Engineer: What surface does this nanobody cover on its target, the Streptomyces disulfide bond formation protein DsbA?

Target: MDHSPAVLDFWCELQCPDCRTALADLHALRERYGDRLEVRLRHFPLEKHKHAYAAAQAAEEAFTQGRGWAYTEAVLETTGDLAARGEPYLVRTAEALGLDAEEFDTALIDGRHLLAVDADQAEGRAIGVTGTPTYVIGGERLDGGQGQEGLRARIEEIADRLLAGA

Starting nanobody: QVQLVESGGGLVQAGGSLRLSCAASGRTFSIFAMGWFRQAPGKERDIVAAINLKSGITYYADSVKGRFTISRDNAKNTVYLQMNSLKPEDTAVYYCNAQVREYPGSPSKHSWGQGTQVTVSS

Predicted complex (target, then binder):
């Protein structure tokens, strides 16, 4: 019936511990819906995290090279290492995933992804995103921060409605 | 597909000014940012200035802050780089850049102009 996927915007910051915790929900959602649900990374770097902008730019480069989600999840699973080691860790993670590390290092320096990150952050603020993770699906914004119960079930309810009504 | 047409480069004495123009055509609705990069002989291409088309927020490399100003004429899909107080170190090929997304959250893609030479003599 519907030839288009439902879209889930995942507003995320790569040093955010709650975004790391959210990976389990994202994996479950992908398992349940497959290609019927498209999860999109939306950057919302938090000022309190020193390497947030650099990590967002790194994720953009990883998407350019075709391994964006693998990279994003690898960084999120090791947020303590990013905090401790900084930008060299971002390049080393790319190398471990088989990405072009030289191009990756250049991309973190030459500013090519700065405005992509700024564009996401500006859009997030305009639609009322104030923290991470935040989910947007079917026009509904869901705060995924600390202590949110039933969040995945609500996302599934909206996704099921979108897929049935499409 | 986005096409970029640059103009305004040339030879100028140190302390002088130039204004670069870049007109975008084609699928311009997908452009979320435009700007300028430059590449000097033997160096890598680096961002000079850029502007986010929705927010209007600008970025400037430290080496050009206070001397260069990026602006956009939305009606003409054109961005300008006003370069004042030029120095020999500003000598480079300047490339117009447009950053394109198919949809919000998709990976960005870059479109490039052919480049325009700016030469600043001492």
């Amino acid at each position: 019936m519907d030839h288009s996927p439902a879209v889930l915007d995942f507003w995320c910051e790569l040093q955010c511990p709650d975004c790391r915790t959210a990976l389990a929900d994202l994996h479950a959602l992908r398992e349940r819906y497959g290609d019927r649900l498209e999860v999109r990374l939306r950057h919302f770097p938090l000022e309190k995290h020193k390497h947030a902008y650099a990590a967002a730019q790194a994720a953009e480069e990883a998407f350019t090279q075709g391994r964006g989600w693998a990279y994003t999840e690898a960084v999120l699973e090791t947020t303590g290492d990013l905090a401790a080691r900084g930008e060299p860790y971002l390049v080393r993670t790319a190398e471990a995933l088989g990405l072009d590390a030289e191009e990756f290092d250049t991309a973190l320096i030459d500013g090519r992804h700065l405005l992509a990150v700024d564009a996401d952050q500006a859009e997030g603020r305009a639609i009322g995103v104030t923290g991470t993770p935040t989910y947007v699906i079917g026009g509904e914004r869901l705060d995924g921060g600390q202590g949110q119960e039933g969040l995945r079930a609500r996302i599934e309810e909206i996704a099921d409605r979108l897929l049935a009504g499409a | 597909q986005v096409q970029l047409v640059e103009s305004g480069g040339g030879l100028v004495q140190a302390g002088g000014s130039l204004r670069l123009s870049c007109a975008a055509s084609g699928r311009t609705f997908s452009i979320f940012a435009m700007g300028w990069f430059r590449q000097a002989p033997g160096k890598e291409r680096d961002i000079v200035a850029a502007i986010n088309l929705k927010s209007g927020i600008t970025y400037y490399a430290d080496s050009v802050k206070g001397r260069f100003t990026i602006s956009r004429d939305n009606a003409k899909n054109t961005v300008y780089l006003q370069m004042n107080s030029l120095k020999p170190e500003d000598t480079a090929v300047y490339y117009c850049n447009a950053q394109v997304r198919e949809y919000p959250g998709s990976p960005s893609k870059h479109s490039w102009g052919q480049g325009t030479q700016v030469t600043v003599s001492s």

Analyst: Mainly a helix presenting the target's R112, L114, L115, A116 and A119, with D110 and G111 just before it. CDR3 also reaches E60 and F63 on another helix, and E38 and R40 on a strand. Numbering is sequential along each chain, not an antibody scheme. All structures and binding changes here are computed, and no measurement confirms them.

Engineer: The binder's I57, in CDR2, has no steady target contact. Would I57->L make binding worse or better?

Analyst: Better, by prediction, so it becomes the running best. Leucine makes no steady contact either, which leaves the gain unexplained.

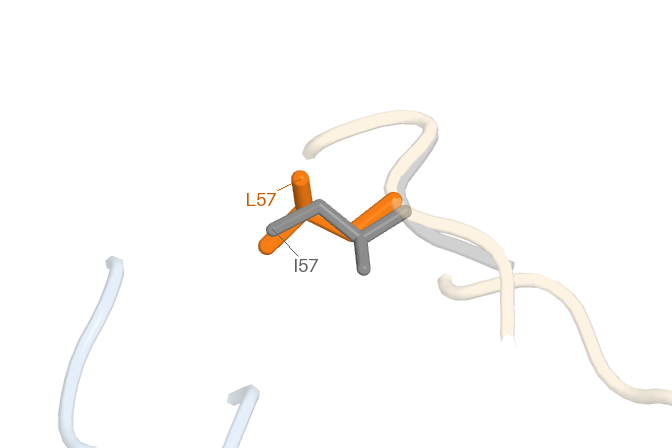
I57->L, with no target residue near enough to draw; close-ups show old side chains gray, new ones orange and target residues blue. The close-ups each come from a single predicted structure, whose polar contacts are dashed; the discussion ignores those that don't recur across predictions.

Engineer: S30 in CDR1 has no stable partner, and S108 in CDR3 grazes the target's E60, T64, H113 and A116. How does S30->R + S108->P compare with the running best?

Analyst: Predicted binding drops, and the variant has no reliable placement on the target. Proline may constrain CDR3 awkwardly, but either mutation could be responsible.

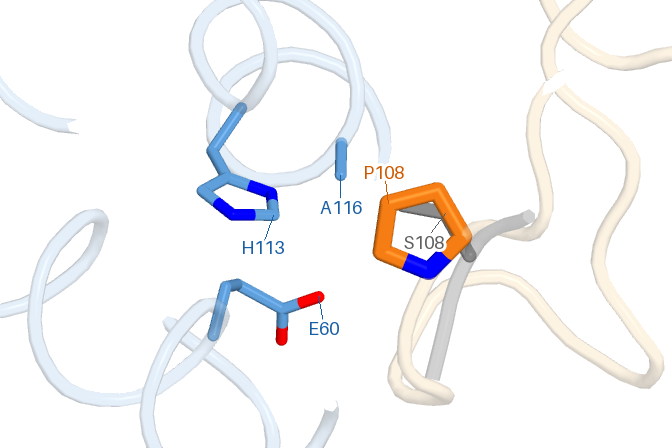
S108->P laid onto the earlier pose, near the target's E60, H113 and A116.

Engineer: The backbone of CDR3's P104 hydrogen-bonds to the target's R40. Suppose someone swaps in P104->S. Is that an upgrade?

Analyst: No, a large predicted downgrade, with no trustworthy pose. Proline's ring restricts the backbone, so it probably holds the loop in a shape that suits the target.

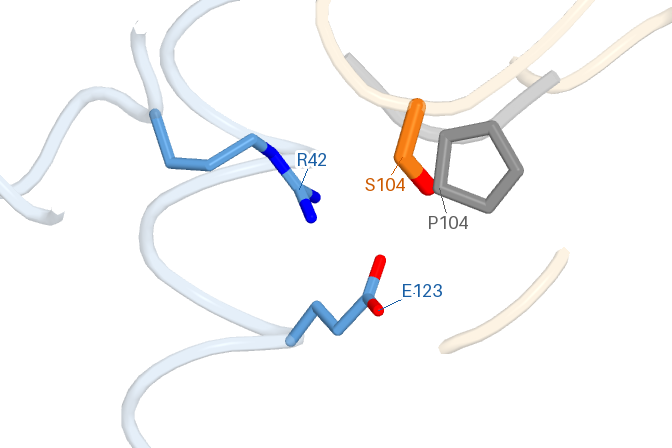
P104->S with the target's R42 and E123.

Engineer: A50 in CDR2 rests against the target's L115. Would A50->M hurt or help?

Analyst: It is predicted to hurt badly, and no convincing complex emerges. Alanine already reaches L115, so methionine likely has too little room.

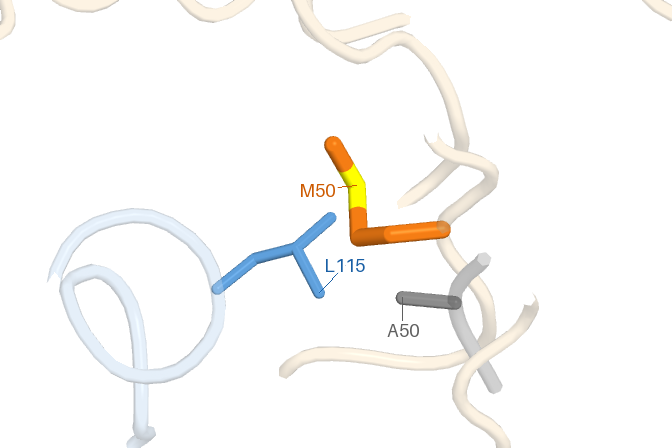
A50->M beside the target's L115.

Engineer: CDR3's Y103 hydrogen-bonds to the target's E38 and lies against R40, while S108 has only glancing contacts. Does Y103->R + S108->R bind better or worse?

Analyst: Far worse, in the prediction, with an uncertain pose. Replacing the aromatic ring with a positive charge beside R40 could be costly, though the two mutations can't be separated.

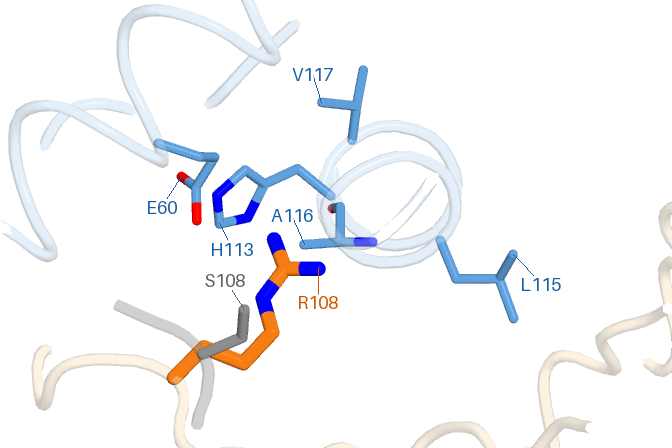
S108->R laid onto the earlier pose, near the target's E60, H113, L115, A116 and V117.

Engineer: Q99 in CDR3 brushes the target's R112, L115 and A116. Is Q99->L an upgrade?

Analyst: No, a steep computed downgrade, leaving no dependable pose. Such light contacts hardly explain it; perhaps the polar amide supports the base of the loop.

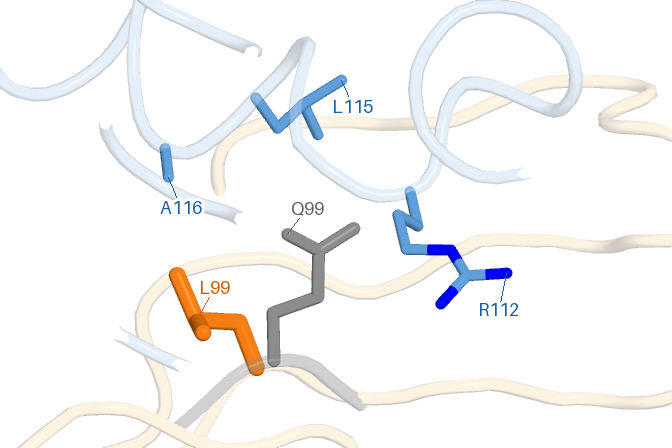
Q99->L laid onto the earlier pose, near the target's R112, L115 and A116.

Engineer: S55 in CDR2 just reaches the target's A122. Hypothetically, is S55->D worse or better?

Analyst: Better, as modelled, and it joins L57 in the running best. Aspartate only skims A122 too, so the contacts offer no reason.

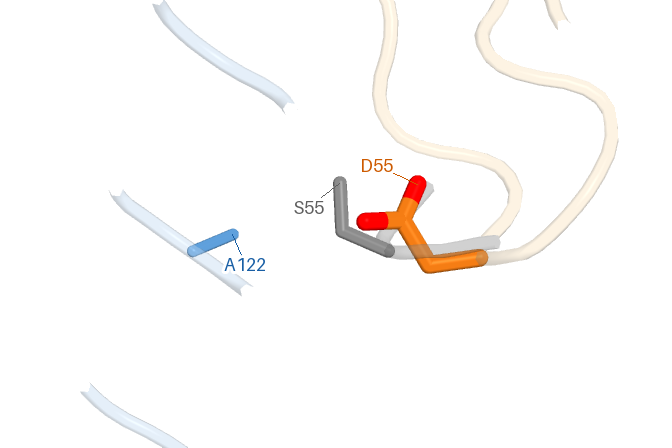
S55->D near the target's A122.

Engineer: A33 in CDR1 sits against the target's L115, and Y59 in CDR2 against L114 and L115. How does A33->I + Y59->R compare?

Analyst: Predicted binding improves greatly, and both are carried forward. I33 covers the target's L115 and A116, while R59 keeps the L114 contact and forms a salt bridge with D118. The framework engages differently too: F37 meets the target's D110, R45 pairs with its charge, and E44 meets I109. The binder's F32 loses L115, F37 loses G111, and D46 loses D110. Fuller hydrophobic packing and complementary charges plausibly both contribute, but this variant can't divide the credit.

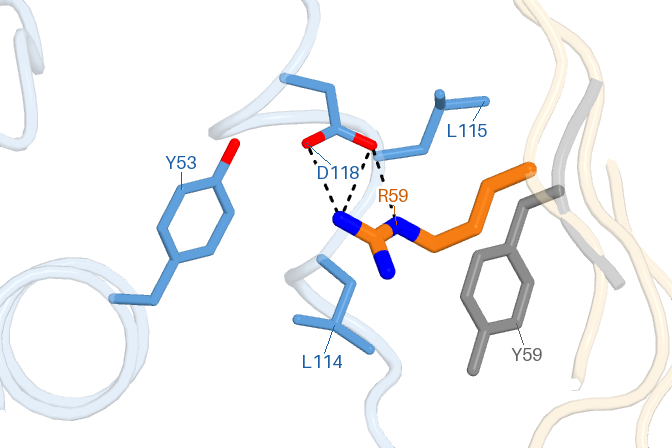
Y59->R among the target's Y53, L114, L115 and D118.

Engineer: Y103 now touches the target's E38 and R40, hydrogen-bonding to E38, and CDR3's P107 leans on F63. Would Y103->V + P107->I be an upgrade?

Analyst: No, a predicted downgrade. V103 retains R40 but loses E38, and I107 still meets F63. The missing hydroxyl or a looser loop could account for it.

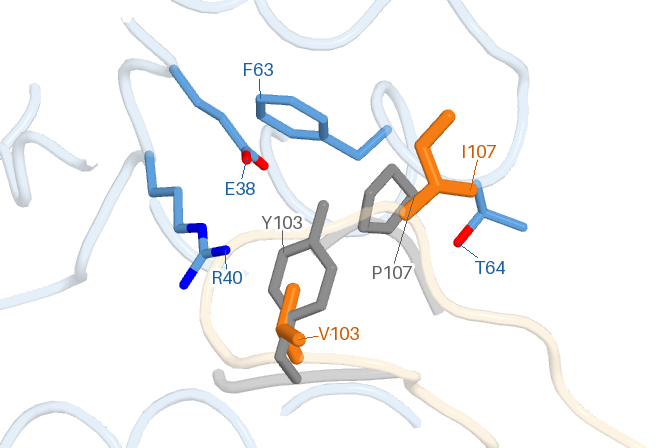
Y103->V + P107->I with the target's E38, R40, F63 and T64.

Engineer: In the running best, L57 lies against the target's L115, D118 and A119, while R59 touches L114 and pairs with D118. Would L57->R + R59->Y make binding worse or better?

Analyst: Much worse, by prediction. R57 only grazes those three residues and A122, and Y59 keeps L114 without the salt bridge. An arginine at 57 apparently can't stand in for the one at 59.

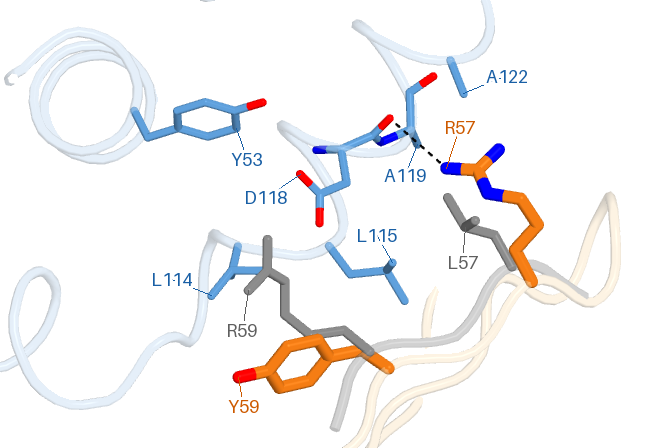
L57->R + R59->Y with the target's Y53, L114, L115, D118, A119 and A122.

Engineer: From those same contacts along the target's helix, how does L57->I + R59->Y fare?

Analyst: Computed binding falls sharply. I57 scarcely reaches L115, and Y59 touches L114 with no bridge to D118. I33 and D55 are still present, so they appear insufficient without the L57 and R59 pair.

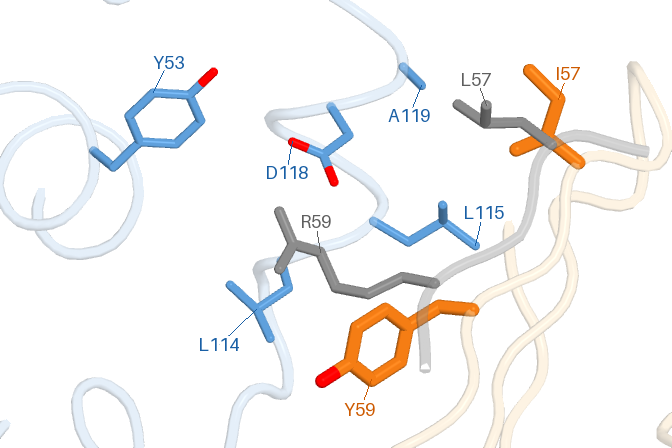
L57->I + R59->Y with the target's Y53, L114, L115, D118 and A119.

Engineer: I33 covers the target's L115 and A116, and P104 now lightly touches R40, R42 and E123. Suppose someone swaps in I33->L + P104->S. An upgrade?

Analyst: No, a large predicted downgrade. L33 keeps both contacts, S104 hydrogen-bonds to the target's E123, and Q99 bonds to the backbone of R112, but L57 loses A119. Losing the proline is the likelier cause, since P104->S alone is also costly in the earlier design.

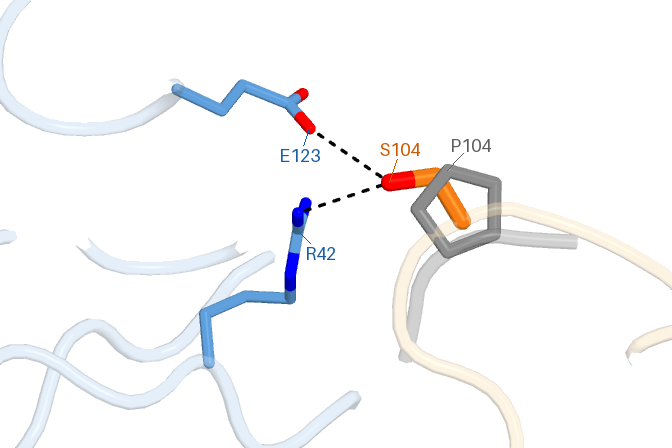
P104->S with the target's R42 and E123.

Engineer: CDR3's G105 skims the target's R40, L41 and R42, and the backbone of S108 now hydrogen-bonds to T64. Would G105->R + S108->K hurt or help?

Analyst: Neither, as modelled, so the running best stays. R105 forms a salt bridge with the target's E38, K108 keeps the backbone bond, and the binder's H110 bonds to H113. However, Y103 loses its E38 bond and R40 packing, and F32 loses A116. The gains and losses may cancel.

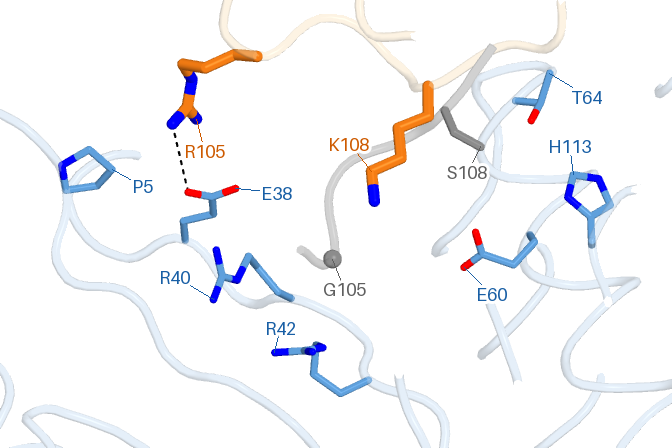
G105->R + S108->K with the target's P5, E38, R40, R42, E60, T64 and H113.

Engineer: Given P104's light contact with the target's R40, R42 and E123, does P104->D bind better or worse?

Analyst: Far worse, in the prediction. D104 pairs with neither arginine and only grazes E38. The binder's R101 gains a salt bridge with E60, but Y103 loses its bond to E38, P107 leaves F63, and S108 loses its bond to T64. Changes across the loop again suggest that proline sets its shape.

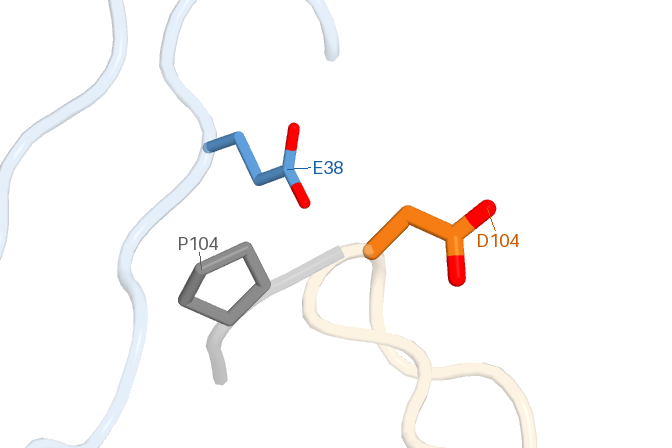
P104->D near the target's E38, with the old binder laid onto the new pose.

Engineer: N52 in CDR2 brushes the target's L115 and A119. Is N52->S an upgrade?

Analyst: No, more of a wash computationally, and it isn't kept. Serine brushes only L115; neither side chain seems to contribute much.

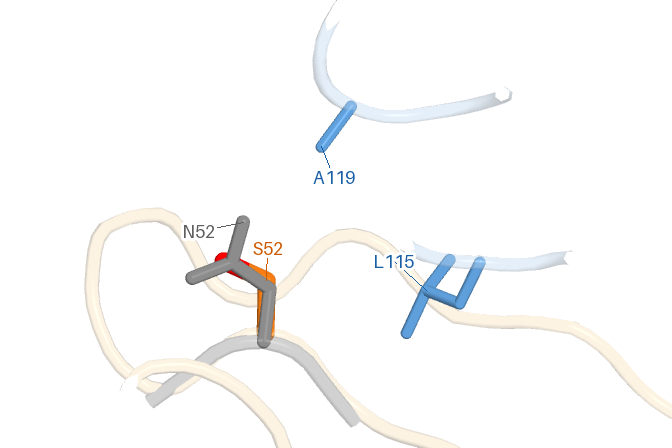
N52->S near the target's L115 and A119.

Engineer: Q99 now sits at the fringe of the target's R112, H113 and A116. Would Q99->N be worse or better?

Analyst: Neither, by prediction, so Q99 stays. Asparagine just reaches A116. Set beside the leucine variant, this suggests that polarity matters more here than length.

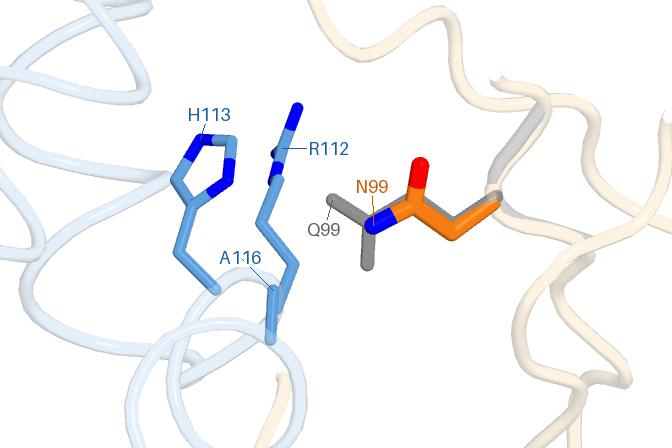
Q99->N near the target's R112, H113 and A116.

Engineer: R59 lies on the target's L114 and bridges to D118. How does R59->K compare with the running best?

Analyst: Predicted binding drops steeply. Lysine keeps both interactions, and the binder's F37 regains G111, so the contacts don't explain the loss. Arginine's flat guanidinium group may offer a hydrogen-bonding geometry that lysine's amine can't match.

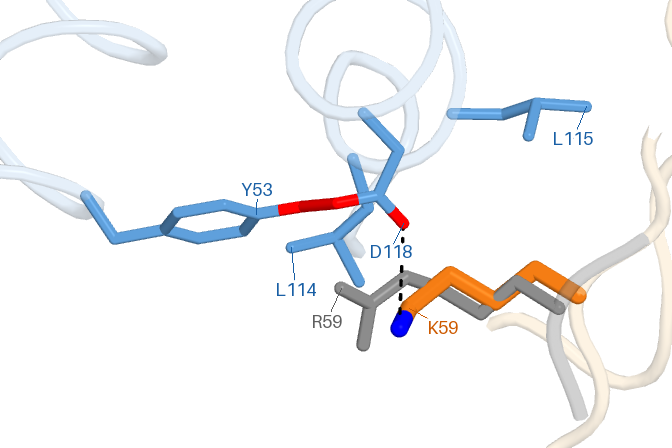
R59->K among the target's Y53, L114, L115 and D118.

Engineer: Suppose that same arginine, with its L114 and D118 contacts, gets R59->V. Is that an upgrade?

Analyst: No, a large computed downgrade. Valine touches the target's L115 instead, while the binder's F37 and I47 settle against G111. Short and uncharged, it loses both partners, which supports a specific need for arginine.

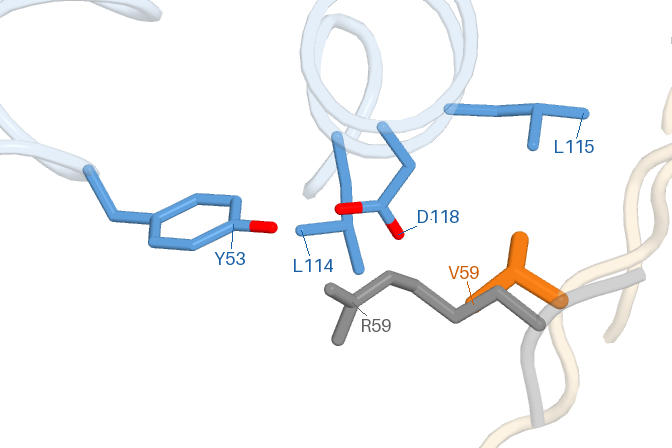
R59->V among the target's Y53, L114, L115 and D118.

Engineer: Which design comes out best overall, and what does this target want?

Analyst: The best carries A33->I + S55->D + I57->L + Y59->R. It has a confidently modelled interface and is predicted to bind far better than the start.

Final nanobody: QVQLVESGGGLVQAGGSLRLSCAASGRTFSIFIMGWFRQAPGKERDIVAAINLKDGLTRYADSVKGRFTISRDNAKNTVYLQMNSLKPEDTAVYYCNAQVREYPGSPSKHSWGQGTQVTVSS

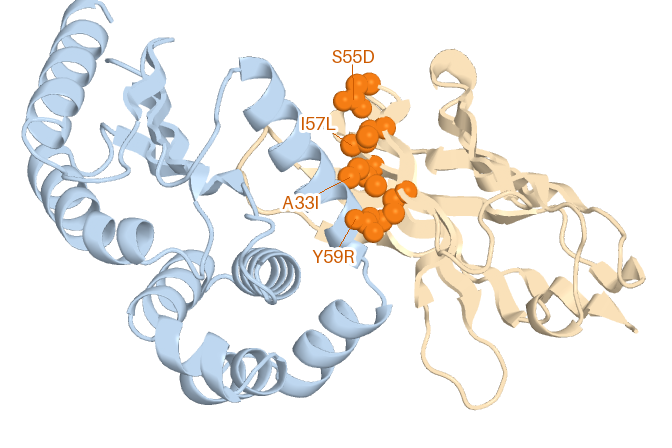
The final complex, with the target pale blue, the binder pale orange and the changed side chains as orange spheres.

Analyst: The predictions favor hydrophobic side chains fitted around the target's L115, A116 and A119: the binder's F32, I33 and L57, with a small residue at 50. I33's own share is never isolated. They strongly favor arginine at 59, lying on L114 and pairing with D118, and they prefer aspartate to serine at 55 for reasons the contacts leave open. The framework's F37, R45 and I47 hold the target's D110, though no variant mutates them.

In CDR3, the predictions favor proline at 104 and an amide at 99. Y103 against the target's E38 and R40, and P107 against F63, look worth keeping, although each changes only alongside another mutation. Avoid methionine at 50, leucine at 99, serine or aspartate at 104, and even the conservative lysine at 59.